# A nanobody against acetyltransferase YqkA

A single methionine, lying on a strand among helices and loops, marks the site examined here. It belongs to the target, acetyltransferase YqkA from the Terrabacteria group, whose sequence here may cover just one domain.

The target: MIKRIDFQDIHLTKKLFELQRASYHVEAELIGFFDLPPLKESFEEFQRCDETFLGYFYEDELTGALSFTTDGEELTICRMVVHPNHFRKGIAQMLLYDLEENNPESTILKVSTGKDNFPAKPYI

The starting nanobody: QVQLQESGGGLVQAGGSLRLSCAASGSISSNIVFGWYRQAPGKEREFVAGITSRGITLYADSVKGRFTISRDNDTVYLQMNSLKPEDTAVYYCAAGDDVGGLLFALPDYWGQGTQVTVSS

Co-folded model of the target and the binder:
């Protein structure tokens, strides 16, 4: 159901890249702002990403994902994407809970809106 | 189904503190997630902080280390310390059953907002 995505699995990595683009494209339309870094990222650039990804799988389909980095006790959520057809099914919440349970040493959780990650931009 | 009422806004000098409260009432799910957003004049509404039903807290980078979200039953608080003029905005309480709705999609419920003004 939820598992870490191995970027050496190129087929799965490509599915993740496609999910991310679909999710950000809908978000860009909702907020009226299309200059989102993830929409400008090439697949090759995505493959070199240093973020750790958790994928949510439903009937073997990748329907949501969360990425994060750690620095000591601080865990920063960098990306959160859910396929538009699966909105409001608690996928983001389940990914967040799984992240917290598997990283008990991280006492501070942050959501990045910084220079390299724009997906946490709030709803207008 | 869920009603949200903010309080605690006001005028404060730079470097000061304010504590916002949000009282939730109605049909409140045990899995409810609460959050705070803010909207400055001429800017898009932006996520500030969130708290899940399990007590997991989330913060925007712009407020980390200065703001603290907490929850006591159906009342949600935002403690705002070291306030700056750029924190001036209308602050909104929001709620939903999906944390993704607070971060990346529409939350289900909104409060009416409370003005916070930080003067230099």
């Amino acid at each position: 159901m939820i598992k870490r995505i191995d970027f050496q699995d190129i087929h799965l990595t490509k599915k993740l890249f496609e999910l991310q683009r679909a999710s950000y494209h809908v978000e860009a339309e909702l907020i009226g702002f299309f200059d989102l870094p993830p929409l400008k990222e090439s697949f090759e650039e995505f493959q070199r990403c240093d973020e750790t990804f958790l994928g949510y799988f439903y009937e073997d389909e990748l329907t949501g994902a969360l990425s994060f980095t750690t620095d000591g006790e601080e865990l920063t959520i960098c990306r959160m994407v859910v396929h538009p057809n699966h909105f409001r099914k608690g996928i983001a919440q389940m990914l967040l809970y799984d992240l917290e349970e598997n990283n008990p040493e991280s006492t501070i959780l942050k959501v990045s809106t910084g220079k390299d990650n724009f997906p946490a931009k709030p709803y207008i | 189904q869920v009603q949200l009422q903010e309080s605690g806004g006001g005028l404060v000098q730079a470097g000061g503190s304010l504590r916002l409260s949000c009282a939730a009432s109605g049909s409140i799910s045990s899995n409810i997630v609460f959050g705070w957003y803010r909207q400055a004049p001429g800017k898009e509404r932006e996520f500030v902080a969130g708290i899940t039903s399990r007590g997991i807290t989330l913060y925007a980078d712009s407020v980390k280390g200065r703001f603290t979200i907490s929850r006591d039953n159906d009342t949600v608080y935002l403690q705002m310390n070291s306030l700056k003029p750029e924190d001036t905005a209308v602050y909104y309480c929001a709620a939903g059953d999906d944390v993704g709705g607070l971060l990346f999609a529409l939350p289900d419920y909104w409060g009416q907002g409370t003005q916070v003004t930080v003067s230099s």

Every structure and every shift in binding came from computation, with nothing measured. Each trial altered the parent sequence, meaning the best design up to that point. Replacements are always in the binder, and numbering runs sequentially along each chain rather than by an antibody scheme.

## 1. D97S

D97S was predicted to bind worse than the starting nanobody. It removed a negative charge from CDR3, the third binding loop. Neither version could be placed reliably on the target, so no contact explained the decline.

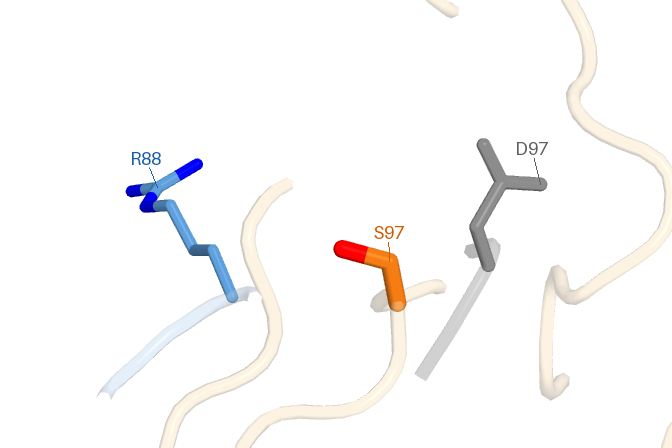
D97S is shown near target R88, with the old side chain gray, the new one orange and target residues blue. Here and below, any dashes link polar atoms that lie close in one sampled model; the description keeps to bonds found in a majority of the models.

## 2. F104Y

With F104Y, computed binding went down. The replacement added a hydroxyl to an aromatic ring in CDR3, but the nanobody's position remained uncertain, and so did the cause.

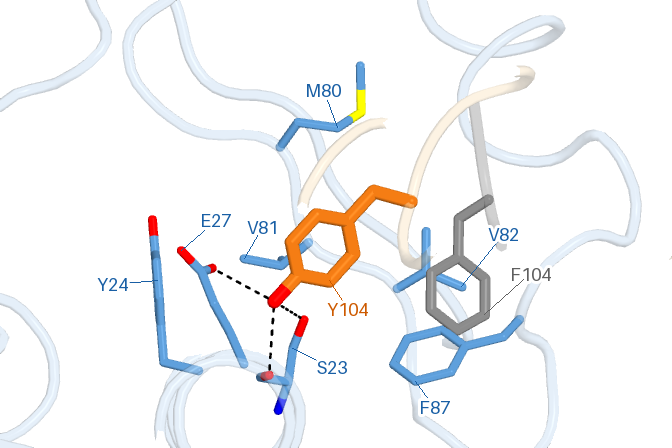
F104Y is shown near target Y24, E27 and M80, with the old binder laid onto the new pose.

## 3. D98S

D98S lowered predicted binding. Another CDR3 aspartate became a small, neutral serine, again with no trustworthy pose from which to read contacts.

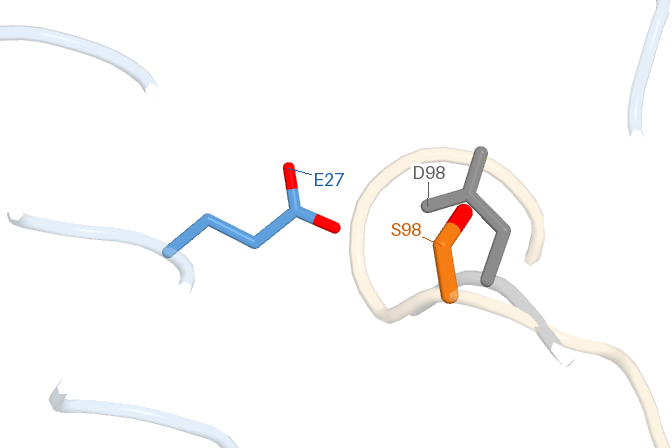
D98S is shown near target E27, with the old binder laid onto the new pose.

## 4. D97E/F104L

The pair D97E/F104L was predicted to bind worse. It lengthened one acidic side chain in CDR3 and exchanged a ring for a branched hydrocarbon. The complex stayed ill defined, and neither replacement could be singled out.

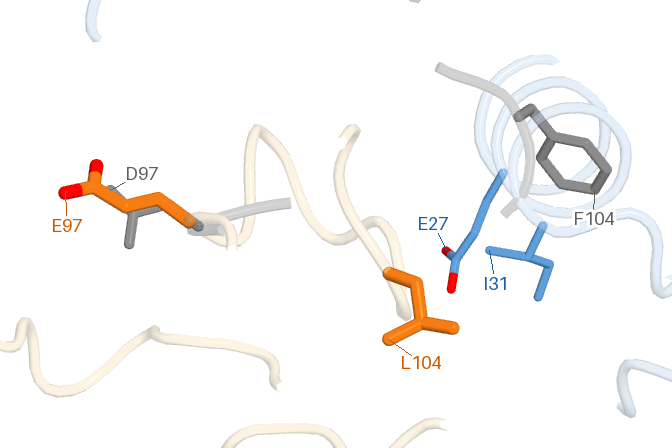
D97E/F104L is shown near target E27 and I31, with the old binder laid onto the new pose.

## 5. S53V/G100D

Computed binding fell with S53V/G100D. CDR2 gained a hydrophobic valine, while CDR3 traded a flexible glycine for an acid. No dependable pose emerged to say why, and the starting nanobody remained the parent sequence.

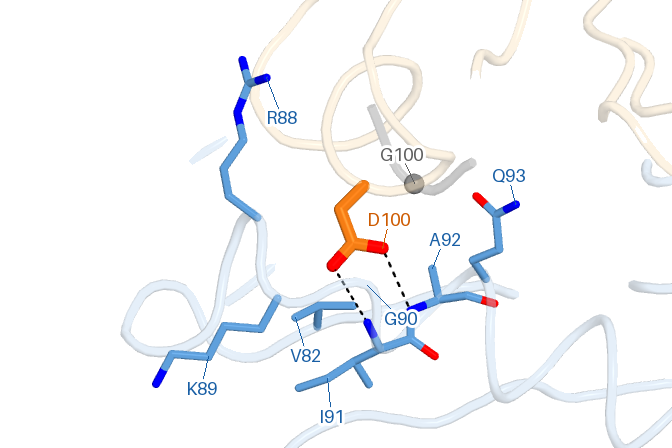
G100D is shown near target V82, R88, A92 and Q93.

## 6. F104H

F104H was predicted to bind far better, and it became the parent sequence. The nanobody now took up a definable position. Its new CDR3 histidine rested against target Y24, E27 and F118, forming hydrogen bonds to E27 and to the backbone of M80.

Histidine offers a flat ring, as phenylalanine does, but that ring carries nitrogens able to form hydrogen bonds. This plausibly suited a spot that mixes aromatic and polar groups. Tyrosine had not helped, so the size of the ring and the placement of its polar atoms probably mattered too.

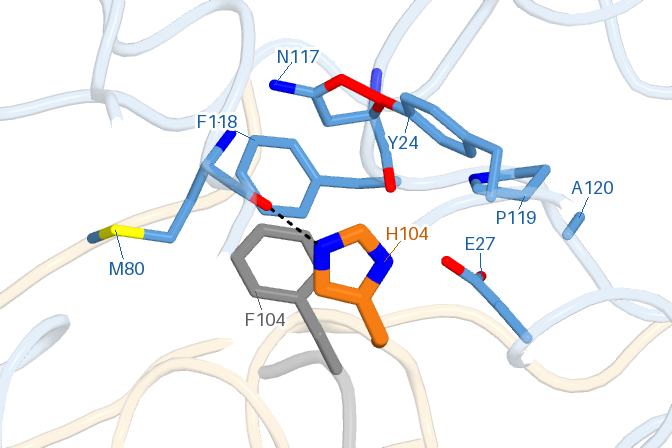
F104H is shown with target Y24, E27, M80 and F118.

## 7. N31Q/I56Y

N31Q/I56Y sent computed binding sharply down. In the parent sequence, N31 in CDR1 only grazed target Q93, while I56 in CDR2 lay against L96, Y97 and E100 on the same helix. The variant had no reliable pose. A bulky tyrosine may have fitted poorly there, although the glutamine could also have contributed.

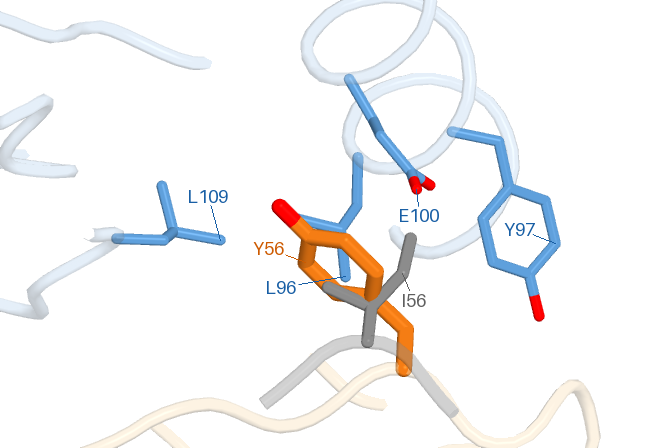
I56Y is shown with target L96, Y97, E100 and L109.

## 8. I56S/G100I

Predicted binding declined with I56S/G100I. Serine gave up the isoleucine's contact with target L96 and Y97, and hydrogen-bonded to E100 instead. In CDR3, the glycine had only skimmed target M80 and A92, whereas its replacement pressed against M80, V81, V82 and A92.

The new contacts did not add up to a gain. Losing hydrophobic cover on the helix may have outweighed them, or the isoleucine may have strained CDR3.

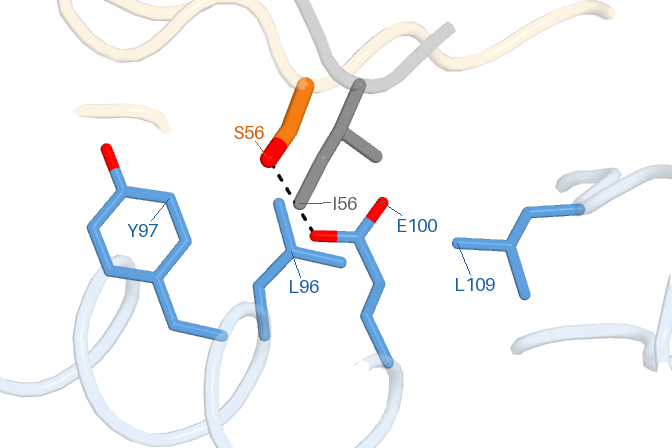
I56S is shown with target L96, Y97, E100 and L109.

## 9. D98N

D98N was predicted to bind far worse. The CDR3 aspartate had made only glancing contact with target R88, A92 and Q93, yet its neutral counterpart left the nanobody without a reliable pose. Since serine had also fared worse here, the charge may have mattered, either by attracting R88 or by shaping the loop. The light contacts alone did not explain so large an effect.

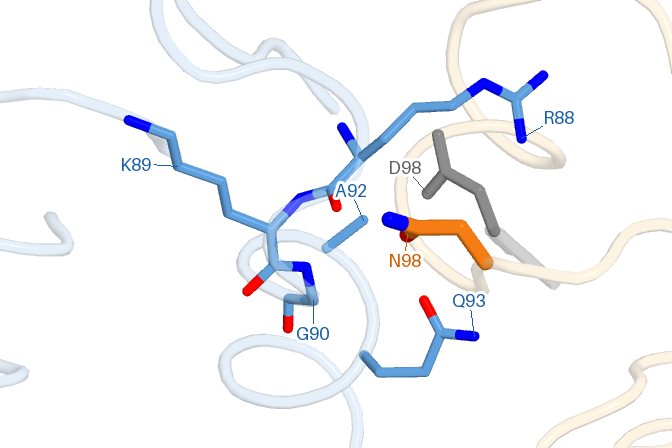
D98N is shown near target R88, A92 and Q93, with the variant laid onto the earlier design's pose.

## 10. T57R/Y59E

With T57R/Y59E, computed binding went up, and both CDR2 replacements joined H104 in the parent sequence. Threonine had hardly reached target L109. Arginine formed backbone-to-backbone hydrogen bonds with T107 and L109 and leaned on I108. Glutamate kept the tyrosine's backbone bonds to L109 and V111 and also met I108.

Nearby, binder I56 gained contact with target L109. Binder D61 gave up its salt bridge to K110, but reached S112 and hydrogen-bonded to the T113 backbone. The likely benefit was a longer pairing with the target strand, with the side chains' hydrocarbon stems covering I108. The credit belonged to the pair.

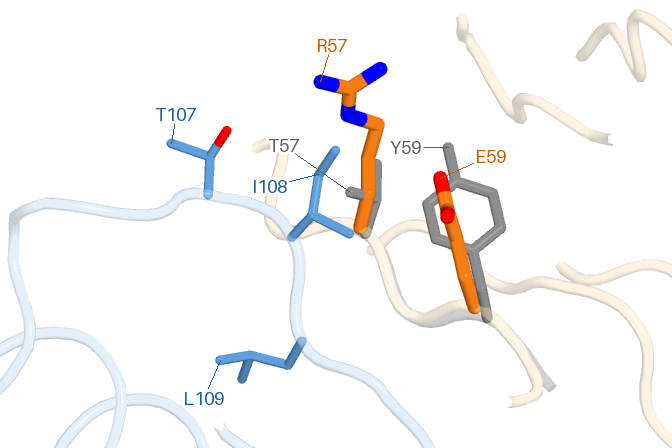
T57R/Y59E is shown with target T107, I108 and L109.

## 11. R54F

R54F brought a large drop in predicted binding. The CDR2 arginine had rested on target Y97 and formed a salt bridge with E101. Phenylalanine kept Y97 and reached Q93, but could not pair with the acid.

The pose shifted, separating framework R45 and F47 from target Y123 and T113, and binder D97 lost its backbone hydrogen bond to Q93. The salt bridge had probably helped hold the whole nanobody in register.

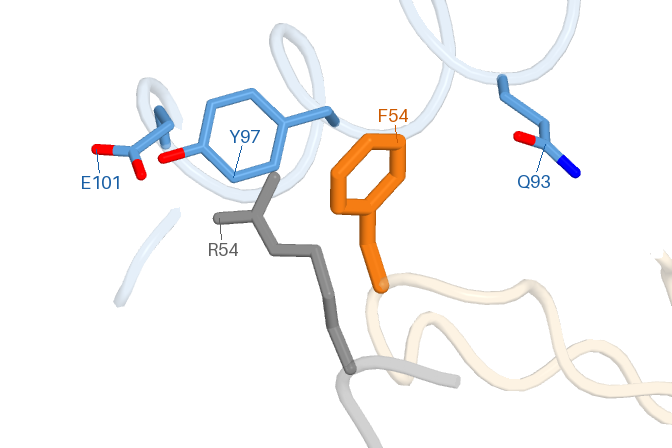
R54F is shown with target Q93, Y97 and E101.

## 12. G100A/A105N

G100A/A105N left computed binding about the same, and the parent sequence stood. Alanine brushed target M80 and A92 just as glycine had. At CDR3 position 105, a faint contact with target K121 spread to P119, A120 and Y123 but stayed faint. Binder I56 picked up target L96. Both replacements seemed to lie at tolerant margins of the interface.

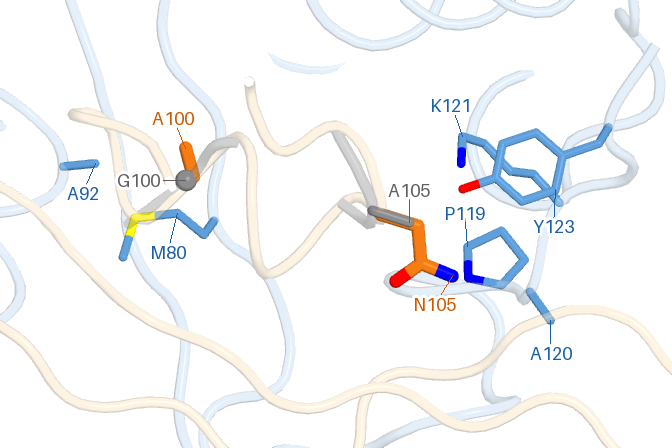
G100A/A105N is shown with target M80, A92, P119, A120, K121 and Y123.

## 13. L103V/D108N

L103V/D108N was predicted to bind much worse. In CDR3, leucine had spanned target V111 and F118, while the shorter valine kept only V111. Binder D108 had formed a salt bridge with target R88, but asparagine found no lasting partner. Framework R45 also lost target Y123, and D61 lost S112 and its bond to the T113 backbone. Reduced hydrophobic reach and the missing charge were both plausible causes.

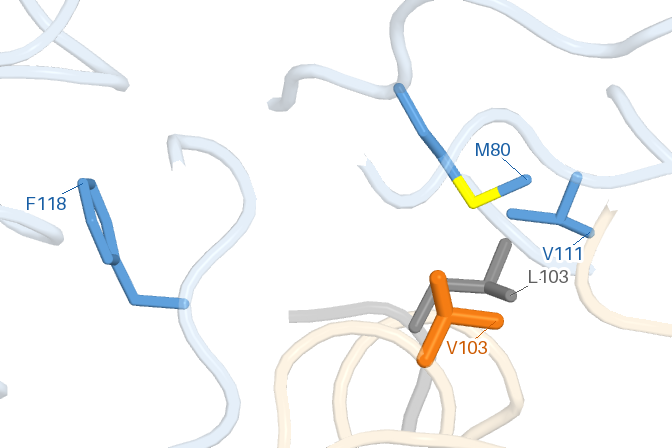
L103V is shown with target M80, V111 and F118.

## 14. L58I/L106I

Computed binding fell steeply with L58I/L106I. In CDR2, L58 had nestled among target L96, L109 and V111, and isoleucine lost L109. In CDR3, the light touch of L106 on target E27, L30 and I31 disappeared. Framework F47 also came away from target T113.

Isoleucine is as large as leucine but branches nearer the backbone, so shape probably mattered at one or both positions.

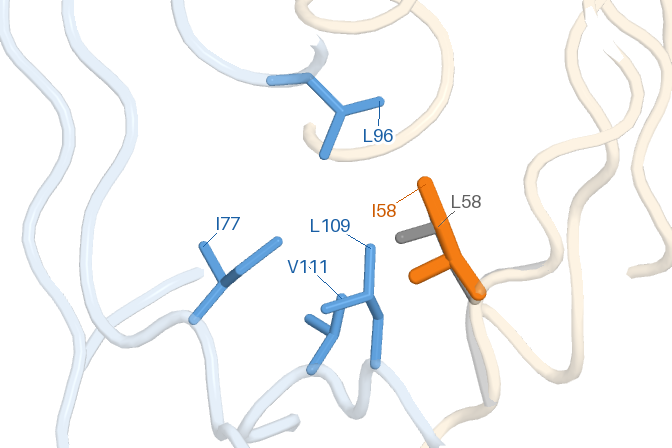
L58I is shown with target I77, L96, L109 and V111.

## 15. E59Y/H104L

For E59Y/H104L, the prediction was far worse binding. The restored tyrosine kept the backbone bonds to target L109 and V111 but lost I108. Leucine merely grazed M80 and K121, giving up the histidine's contacts with Y24, E27 and F118 and its hydrogen bonds to E27, M80 and K121.

Binder I56 reached target L96 and D61 regained its salt bridge with K110, while framework E44 lost K121 and P122, and F47 lost T113. Given trial 6, removing the histidine was the likelier main cause, though this pair did not isolate it.

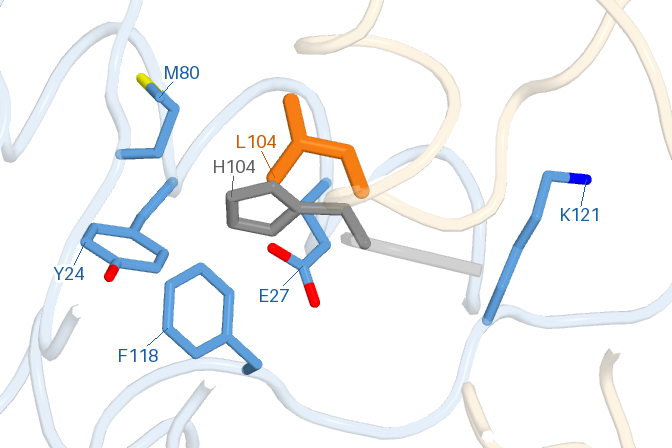
H104L is shown with target Y24, E27, M80, F118 and K121.

## 16. V99L/L103D

V99L/L103D cut predicted binding heavily. In CDR3, V99 had sat against target A92, Q93 and L96, with a backbone hydrogen bond to Q93, and leucine retained only L96. Aspartate at 103 left target V111 and F118 for V82 and A92.

The pose moved. Binder V33, D98 and L102 found new contacts, but framework E44 and R45 lost their hold on target A120, P122 and Y123. A charge probably suited the hydrophobic patch poorly, and the larger residue at 99 may have added to the displacement.

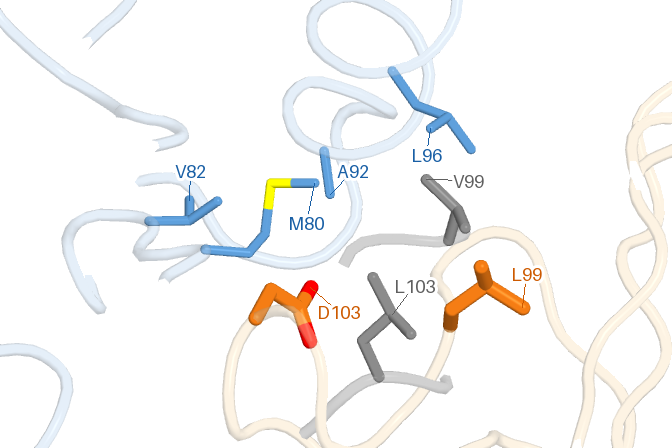
V99L/L103D is shown with target M80, V82, A92 and L96, with the old binder laid onto the new pose.

## 17. R57N/L103V

With R57N/L103V, computed binding went far down. Asparagine only skimmed target L109, losing the arginine's backbone bonds and its contact with I108. Valine again missed F118 and this time just brushed M80 and V111. Framework contacts with target A120, P122 and Y123 also slipped. Every variant that replaced L103 fared much worse, although each carried a second replacement.

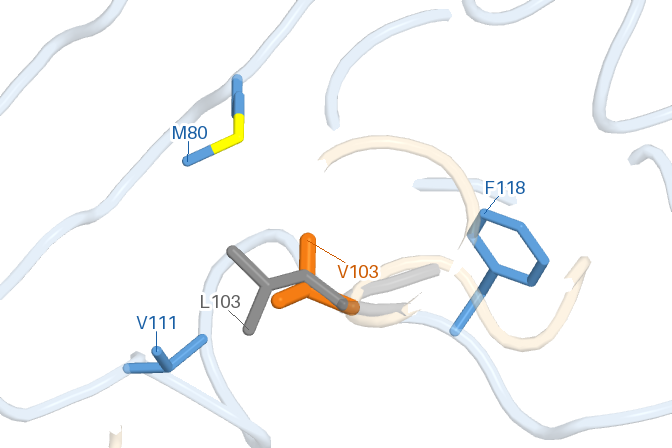
L103V is shown with target M80, V111 and F118.

## What the target wants from a binder

The best design overall carried T57R/Y59E/F104H. It was predicted to bind far better than the start, with moderate confidence in its modelled interface.

Its sequence: QVQLQESGGGLVQAGGSLRLSCAASGSISSNIVFGWYRQAPGKEREFVAGITSRGIRLEADSVKGRFTISRDNDTVYLQMNSLKPEDTAVYYCAAGDDVGGLLHALPDYWGQGTQVTVSS

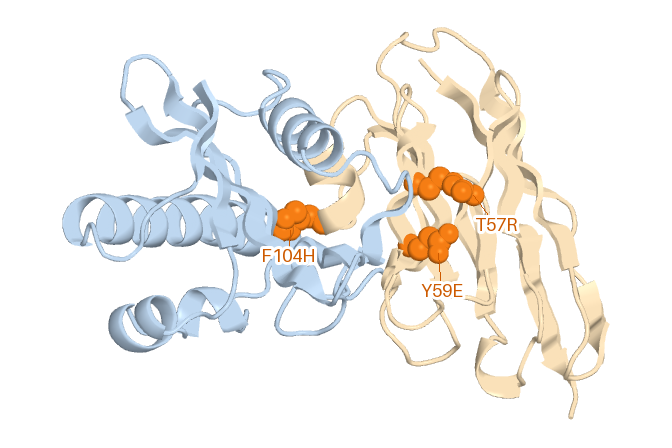
The whole final complex is shown with the target pale blue, the binder pale orange and the side chains that differ from the start as orange spheres.

Above all, the predictions favored a compact, hydrogen-bonding ring at binder position 104, where histidine met target Y24, E27, F118 and the M80 backbone. They also favored pairing CDR2 with the target backbone from T107 to V111, with the long side chains of R57 and E59 over I108.

Hydrophobic contact came from binder I56 and V99 along the helix bearing target Q93 and Y97, from L58 among L96, L109 and V111, and from L103 across V111 and F118. The evidence for these shapes came from paired replacements and was less direct.

Among charges, the predictions favored a positive side chain at binder 54, facing target E101, and an acid at 98, near R88, probably with another at 108. The framework completed the interface: E44, R45, F47 and D61 lay along the target's final stretch, and K64 paired with E74.

The changes to avoid, on these predictions, were removing the histidine, neutralizing those charges, shortening or rebranching the interface leucines, and putting an acid against the hydrophobic patch.